Designing a nanobody against TsaE

A protein surface rich in alanine, proline and histidine poses an awkward chemical problem. It has few charges to pair with and few large greasy side chains to bury, and any polar group that a binder covers must give up its water. Such is this site on TsaE, a tRNA threonylcarbamoyladenosine biosynthesis protein from Pseudomonadota. Nothing here comes from a binding experiment: every structure and every outcome is computed.

The target's sequence is: MAVVAQYDCFLADEAATLNLGQALAAHLAAPLVVWLEGDLGAGKTTLVRGLLRGLGHHGAVKSPTYALVESYRPPNNSMEINHFDLYRFTHPDEWVDAGLDELFHPEAVCLIEWPQQGGSHVPAADLRLALSHAEPGRQLTLSAHSAHAAACLHPLDLSIWQK

The starting nanobody's sequence is: DVQLQESGGGSVQAGGSLTLSCTASGLIFSILTMGWYRQAPGKERELIATILDSGLKLYKDSVQGRFIITRDNTGDNTKSTVTLQMNRLKPEDTAVYYCNTESRELRAQTWGQGTRVTVSS

Here is the predicted structure of the unmutated complex.
């Protein structure tokens, strides 16, 4: 997939990760497929929590490792947010068995942790958010793979996370 | 399905203008974005200009202020045409320009065959 736009950010701590998620929330528009990449503990779920908080969700946000997906309809927003975690997949066809394709529709923003576990069944990313360890914090790379995703990122002021 | 027909392009001296046109037919109300990418020899394909169904326009910084994208529906709303007016062209604008549409069906993009633009010094 061609990269349309790419940005690099440094996230000094958990608060920075939450704040970036909140900043993203202000500009997201359905439909959107987001791949969340990074090792266990890299901050993927923290980013989702920040995003959902930015959309007005005040409840707990945990990765749905066993349930595969958790769906949200945050207040004051018509978007459906579907949060996937495919960590425990042993075979990509579990995607089909669980009927996960049904959660990709024009009003949905889909946030997918461990997308590689679903192989070719997982829809191609509009936006890839890659987190990696960068002592003493985390490096985040945001990669847009569609014009729609690039438009979501364009108004974002990332200067406060760049050094 | 959406079908694309491109027109325009050609050769022009630096400082000149060209217009590219792309007409989509089929399920035009499912179109989320319409716009152009370009690819120069030895370079990666890059997004130049796009217009969303909301009317929001996005331009690559290097063409901001010189290129103008507009979209209009035609043929009793059975076709949608996007137009790229390219002004004050520079040799570095030389490329093949590809029309692109993105559908509300998250897994669907459609590409034109490409239109050559050559800008000489």
């Amino acid at each position: 997939m061609a990269v349309v736009a790419q940005y690099d950010c440094f996230l000094a701590d958990e608060a920075a990760t939450l704040n970036l998620g909140q900043a993203l929330a202000a500009h997201l528009a359905a439909p959107l497929v987001v791949w969340l990449e990074g090792d266990l503990g890299a901050g993927k779920t923290t980013l989702v929590r920040g995003l959902l908080r930015g959309l007005g969700h005040h409840g707990a946000v945990k990765s749905p490792t066993y349930a595969l997906v958790e769906s949200y309809r945050p207040p004051n927003n018509s978007m459906e947010i579907n949060h996937f975690d495919l960590y425990r997949f042993t075979h990509p066809d579990e995607w089909v068995d669980a009927g996960l394709d049904e959660l990709f529709h024009p009003e949905a923003v889909c946030l997918i942790e461990w997308p590689q576990q679903g192989g070719s069944h997982v829809p191609a990313a509009d936006l890839r958010l890659a987190l990696s360890h960068a002592e003493p914090g985390r490096q985040l790379t945001l990669s847009a793979h569609s014009a729609h995703a690039a438009a979501c990122l364009h108004p974002l002021d990332l200067s406060i996370w760049q050094k | 399905d959406v079908q694309l027909q491109e027109s325009g392009g050609g050769s022009v001296q630096a400082g000149g203008s060209l217009t590219l046109s792309c007409t989509a037919s089929g399920l035009i109300f499912s179109i989320l974005t319409m716009g152009w990418y370009r690819q120069a020899p030895g370079k990666e394909r890059e997004l130049i200009a796009t217009i969303l169904d909301s009317g929001l326009k996005l331009y690559k910084d290097s063409v901001q202020g010189r290129f103008i994208i507009t979209r209009d529906n035609t043929g009793d709303n059975t076709k949608s045409t996007v137009t790229l007016q390219m002004n004050r062209l520079k040799p570095e604008d030389t490329a093949v320009y590809y029309c692109n549409t993105e559908s509300r069906e998250l897994r669907a993009q459609t590409w034109g065959q490409g239109t050559r633009v050559t800008v000489s010094s």

Residues are numbered sequentially along each chain, not by an antibody scheme. The site centres on a target helix that includes Ala147, His148, Ala150, Ala151 and His154. The binder meets it with Leu32 and Thr33 from CDR1, Thr50, Leu52 and Leu58 from CDR2, and Glu102 from CDR3, while its framework residues Tyr37 and Leu47 rest on the target's Val4. Each trial makes one or more swaps in the binder and is compared with the parent, the best design so far.

Does Thr33→Lys + Arg107→Val make the binder less effective? Yes, far less, by prediction. In the parent, Thr33 sits against the target's Ala147 and His148, while Arg107 in CDR3 only grazes the target's Pro123. The variant finds no reliable binding position, and this trial alone cannot say which swap is responsible.

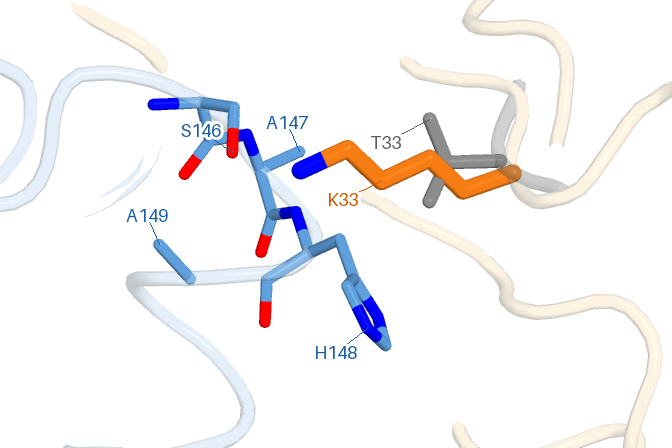
Thr33→Lys is overlaid on the parent's pose near the target's Ala147 and His148, with the old side chain gray, the new one orange and target residues blue. Here and below, any dashes link polar atoms that lie close in one sampled model; the text follows the consensus of the predictions, so the two can differ.

Does the Glu105→Tyr variant bind more tightly than the parent? Yes, it is predicted to. This CDR3 glutamate has no lasting contact with the target, whereas tyrosine lies against Pro106 in a target loop. Aromatic rings pair well with proline rings, which probably explains the gain. Tyr105 is carried forward in the new parent.

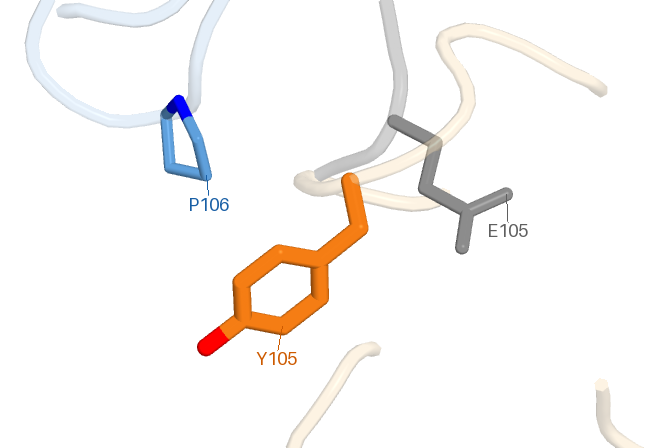
Glu105→Tyr is shown beside the target's Pro106.

True or false: would Glu102→Gln + Arg107→Tyr favor binding? False; the pair is predicted to disfavor it heavily. Glu102 nestles against the target's Ser146 and Ala147 and hydrogen-bonds to the backbone of Ala147 and His148. Glutamine keeps the His148 bond but loses the one to Ala147, bonding to the target's Asp126 and Ser146 instead. Arg107 in this parent touches the target's Val33 and Phe104; tyrosine retains both, adds Pro31 and bonds to the backbone of the target's His105.

The first backbone NH groups of a helix lack partners within it and suit a negatively charged carboxylate. Losing that charge is a plausible cause, although the two swaps are not separated here.

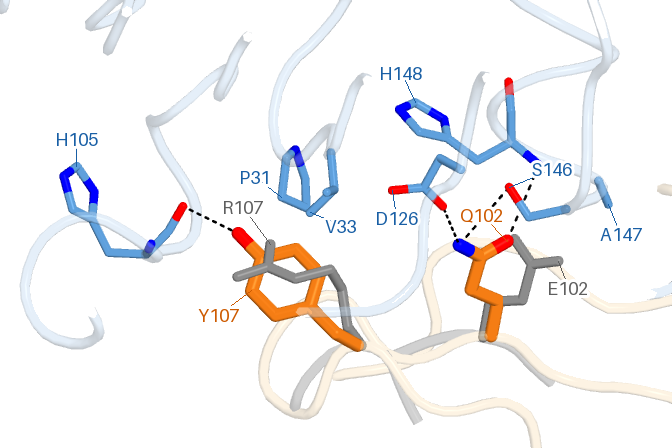
Glu102→Gln + Arg107→Tyr is shown with the target's Pro31, Val33, His105, Asp126 and Ser146 through His148.

Can you tell whether Glu102→Leu + Tyr105→His compromises binding? It does, severely, in the model. No dependable complex emerges. Leucine cannot make the glutamate's hydrogen bonds, and histidine offers the target's Pro106 a smaller, more polar ring, so either swap could contribute.

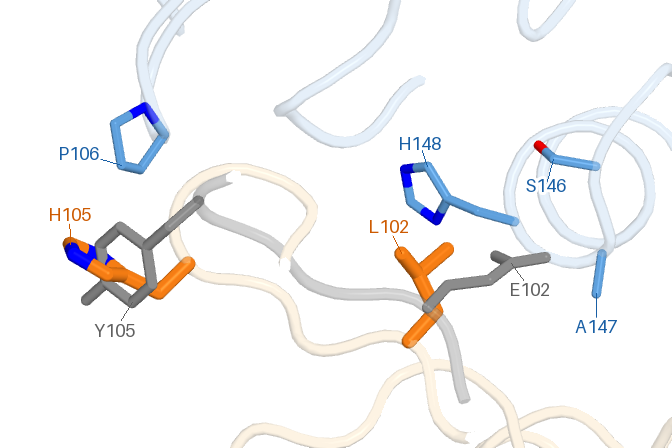
Glu102→Leu + Tyr105→His is shown with the target's Pro106 and Ser146 through His148.

Would you class Leu32→Trp as affinity-enhancing, affinity-reducing or neutral? It is predicted to reduce affinity. Tryptophan keeps the leucine's contacts with the target's Pro31 and His148 and extends to Ala29 and Ala30. The binder's Glu102, Arg104 and Arg107 also gain hydrogen bonds. These additions do not explain the decline, a reminder that more contact need not mean a better design.

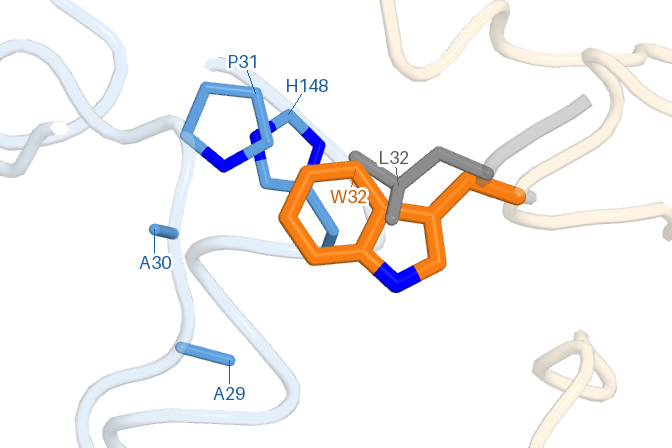
Leu32→Trp is shown with the target's Ala29, Ala30, Pro31 and His148.

Is binding lost with Thr33→Lys alone? Yes, predicted binding falls sharply, and the binder has no settled placement. The spot against the target's Ala147 and His148 probably cannot house a long, charged chain. This swap could account for the first trial's result without any help from Arg107→Val.

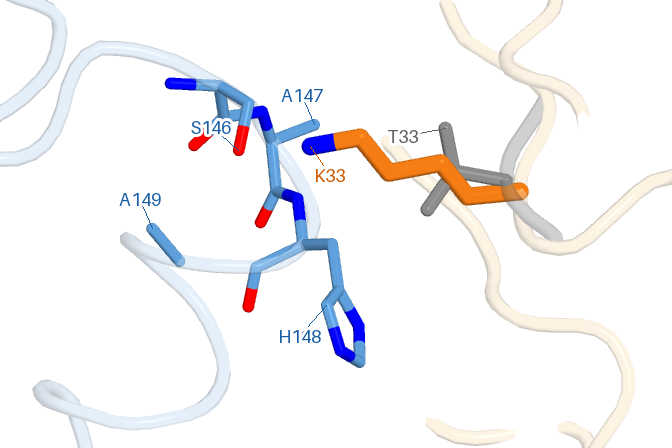
Thr33→Lys is overlaid on the parent's pose beside the target's Ser146 through Ala149.

Does Glu102→Pro leave the binder less effective? Yes, it is expected to be much less so. The model cannot place it with confidence. Proline has no carboxylate for the target's Ala147 and His148 backbone, and it may also distort CDR3.

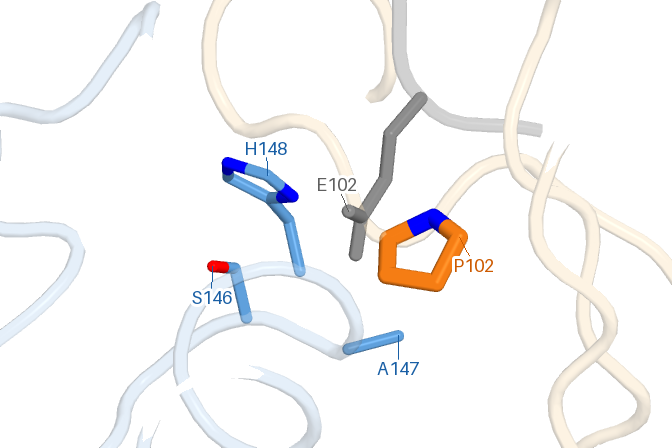
Glu102→Pro is overlaid on the parent's pose beside the target's Ser146, Ala147 and His148.

Does the Arg107→Phe variant hold the target more tightly than the parent? No, about as tightly, by prediction. Like arginine, phenylalanine touches the target's Val33 and Phe104, and it also reaches Pro31; meanwhile the binder's Arg104 picks up the target's Pro106. The parent keeps its arginine. Since an aromatic ring is tolerated here, Glu102→Gln becomes the likelier cause of the third trial's decline.

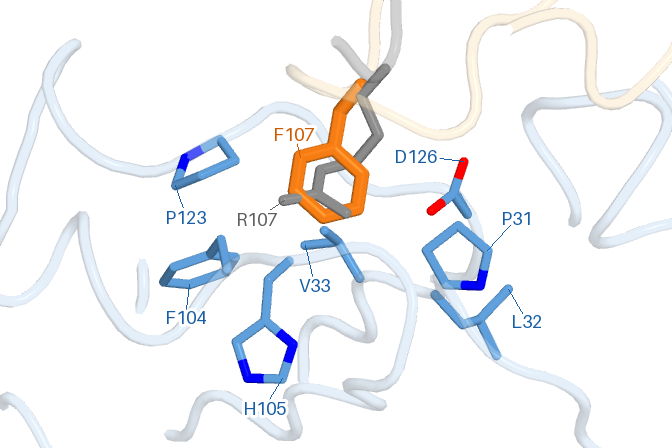
Arg107→Phe is shown among target residues including Pro31, Val33 and Phe104.

True or false: would Thr33→Trp favor binding? False; the model strongly disfavors it. The threonine's fit against the target's Ala147 and His148 gives way to no credible docked arrangement. Tryptophan is uncharged, so bulk alone may be enough to spoil this position.

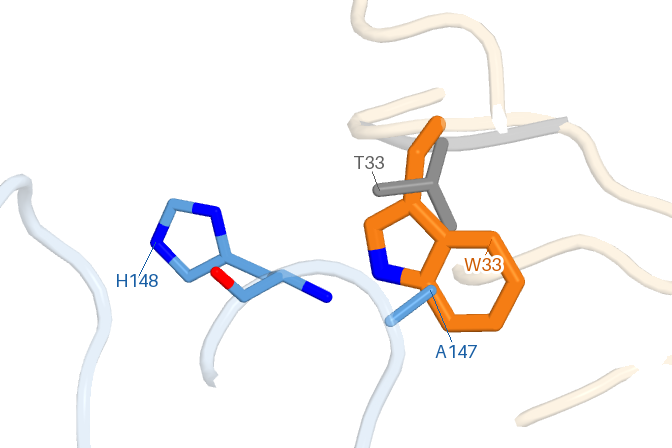
Thr33→Trp is overlaid on the parent's pose beside the target's Ala147 and His148.

Can you tell whether Arg104→Pro compromises binding? Yes, predicted binding suffers greatly. Both arginine and proline at this CDR3 position touch the target's Pro31, so the contacts offer no explanation. Proline's constrained backbone may not suit the loop.

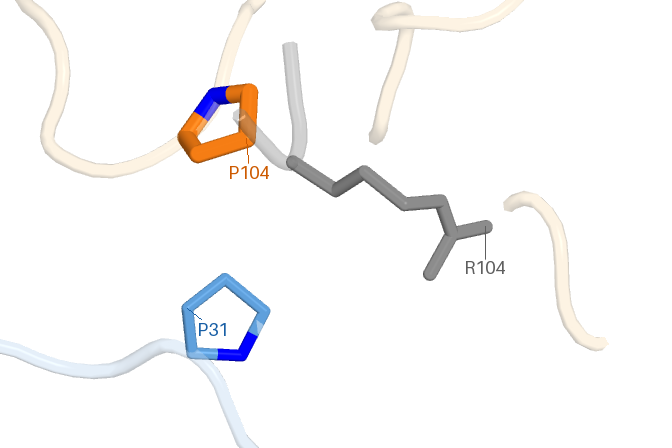
Arg104→Pro is shown beside the target's Pro31.

Where does Thr33→Ser belong: affinity-enhancing, affinity-reducing or neutral? The prediction makes it affinity-reducing, though less drastically than lysine or tryptophan. Serine only brushes the target's Ala147 and no longer rests on His148. Threonine's methyl group seems to fill a small space that serine leaves empty.

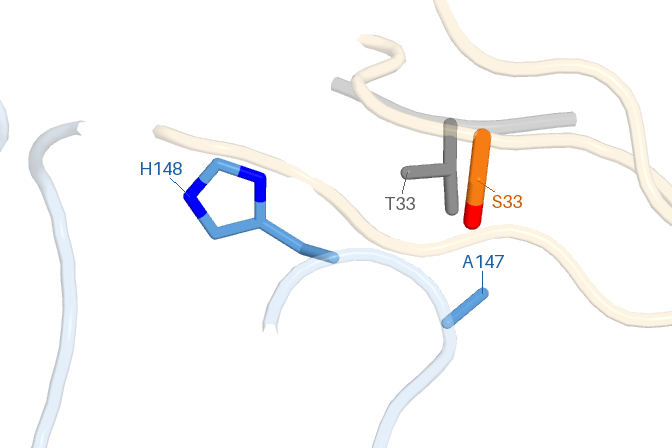
Thr33→Ser is shown with the target's Ala147 and His148.

Is binding lost with Leu32→Arg + Leu58→Asn? Yes, computed binding drops steeply. In the parent, Leu32 covers the target's Pro31 and His148, and Leu58 covers Ala150 and His154; the variant has no trustworthy position. Both swaps put polar groups on largely nonpolar patches, and their effects cannot be told apart.

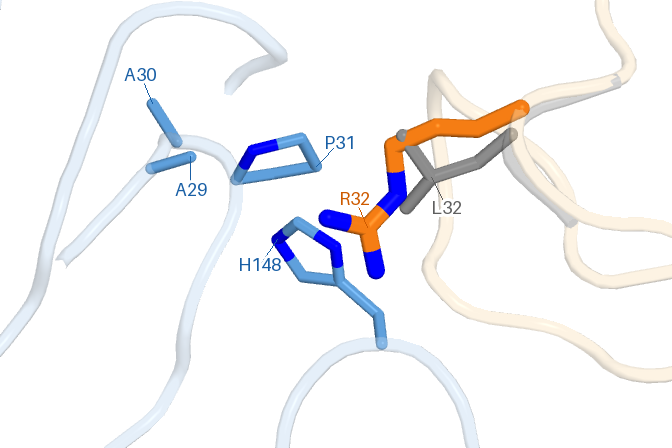
Leu32→Arg is overlaid on the parent's pose near the target's Ala29, Ala30, Pro31 and His148.

Does Glu102→Asp render the binder less effective? Yes, far less in the prediction. Aspartate preserves the charge and the bonds to the target's Ala147 and His148 backbone, but it leans on His148 instead of Ser146 and Ala147, and the binder shifts. Being one carbon shorter, it may reach the helix only by pulling the interface out of place. Length apparently matters as well as charge.

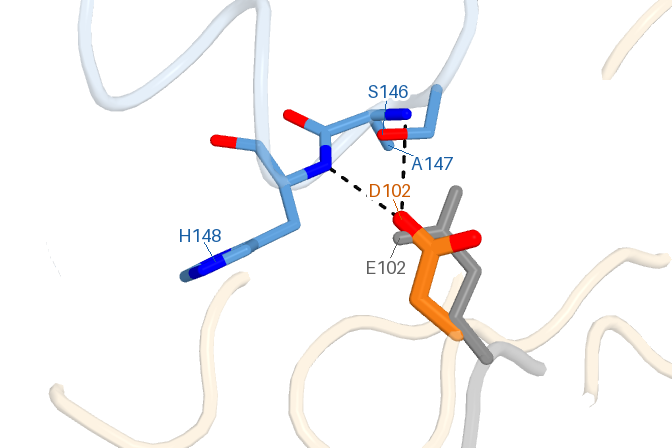
Glu102→Asp is shown with the target's Ser146, Ala147 and His148.

Does the Thr33→Asn + Thr50→Tyr variant bind more tightly than the parent? No, it is modelled to bind much less tightly. Asparagine loses the target's Ala147 and scarcely meets His148, while tyrosine touches Ala147 as Thr50 does. Some new contacts form elsewhere, but the binder's Leu32, Leu52 and Leu58 lose the target's His148, Ala151 and Ala150, respectively. Larger side chains may be prying the binder off the helix, though neither swap is isolated.

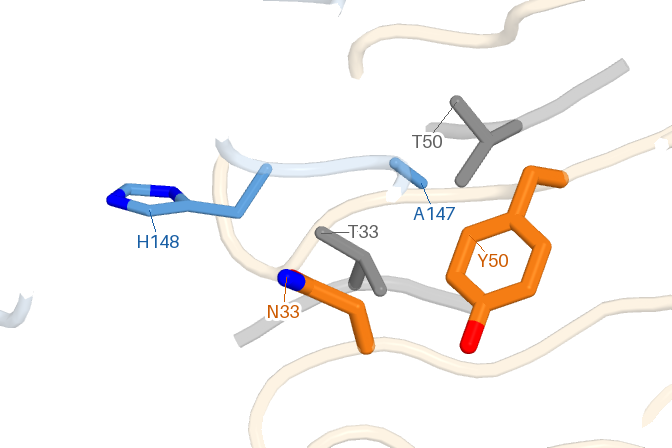
Thr33→Asn + Thr50→Tyr is shown with the target's Ala147 and His148.

True or false: would Ile28→Val + Leu56→Arg favor binding? True, according to the prediction. Position 28 in CDR1 has no steady hold on the target with either residue. In CDR2, Leu56 only skims the target's Ala151, whereas the longer arginine hydrogen-bonds to the backbone of the target's His27. The binder's Leu58 also gains Ala151 and its Arg107 bonds to the backbone of Ala124, while Thr33 loses Ala147. Arginine's reach is an appealing explanation, but the credit belongs to the pair, and both swaps are kept.

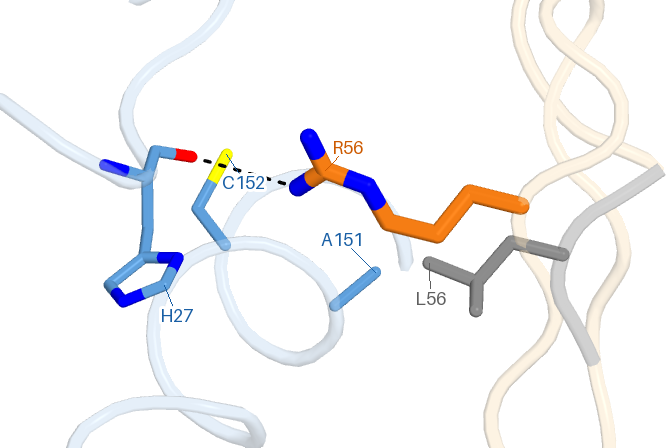
Leu56→Arg is shown with the target's His27, Ala151 and Cys152.

The best design overall thus carries Ile28→Val + Leu56→Arg + Glu105→Tyr. It is predicted to bind better than the start, with a confidently modelled interface in which Arg107 also forms a salt bridge with the target's Asp126.

Its sequence is: DVQLQESGGGSVQAGGSLTLSCTASGLVFSILTMGWYRQAPGKERELIATILDSGRKLYKDSVQGRFIITRDNTGDNTKSTVTLQMNRLKPEDTAVYYCNTESRYLRAQTWGQGTRVTVSS

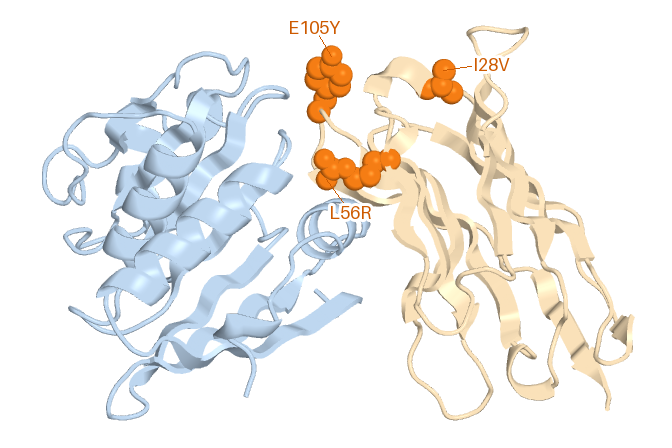
The whole final complex is shown with the target pale blue, the binder pale orange and the side chains that differ from the start as orange spheres.

What does this target want from a binder? The predictions favor a closely fitted core: glutamate at binder position 102 for the exposed backbone at the start of the target helix, and threonine at 33 against the target's His148. The best design surrounds these with Thr50 and leucines at 32, 47, 52 and 58. At the rim, the predictions favor tyrosine at 105 against the target's Pro106 and, so far as a paired swap can show, arginine at 56 reaching the target's His27. Position 107 accepts arginine or phenylalanine. They argue against changing the length or charge of Glu102, enlarging or trimming Thr33, placing tryptophan at 32, or putting proline at 102 or 104.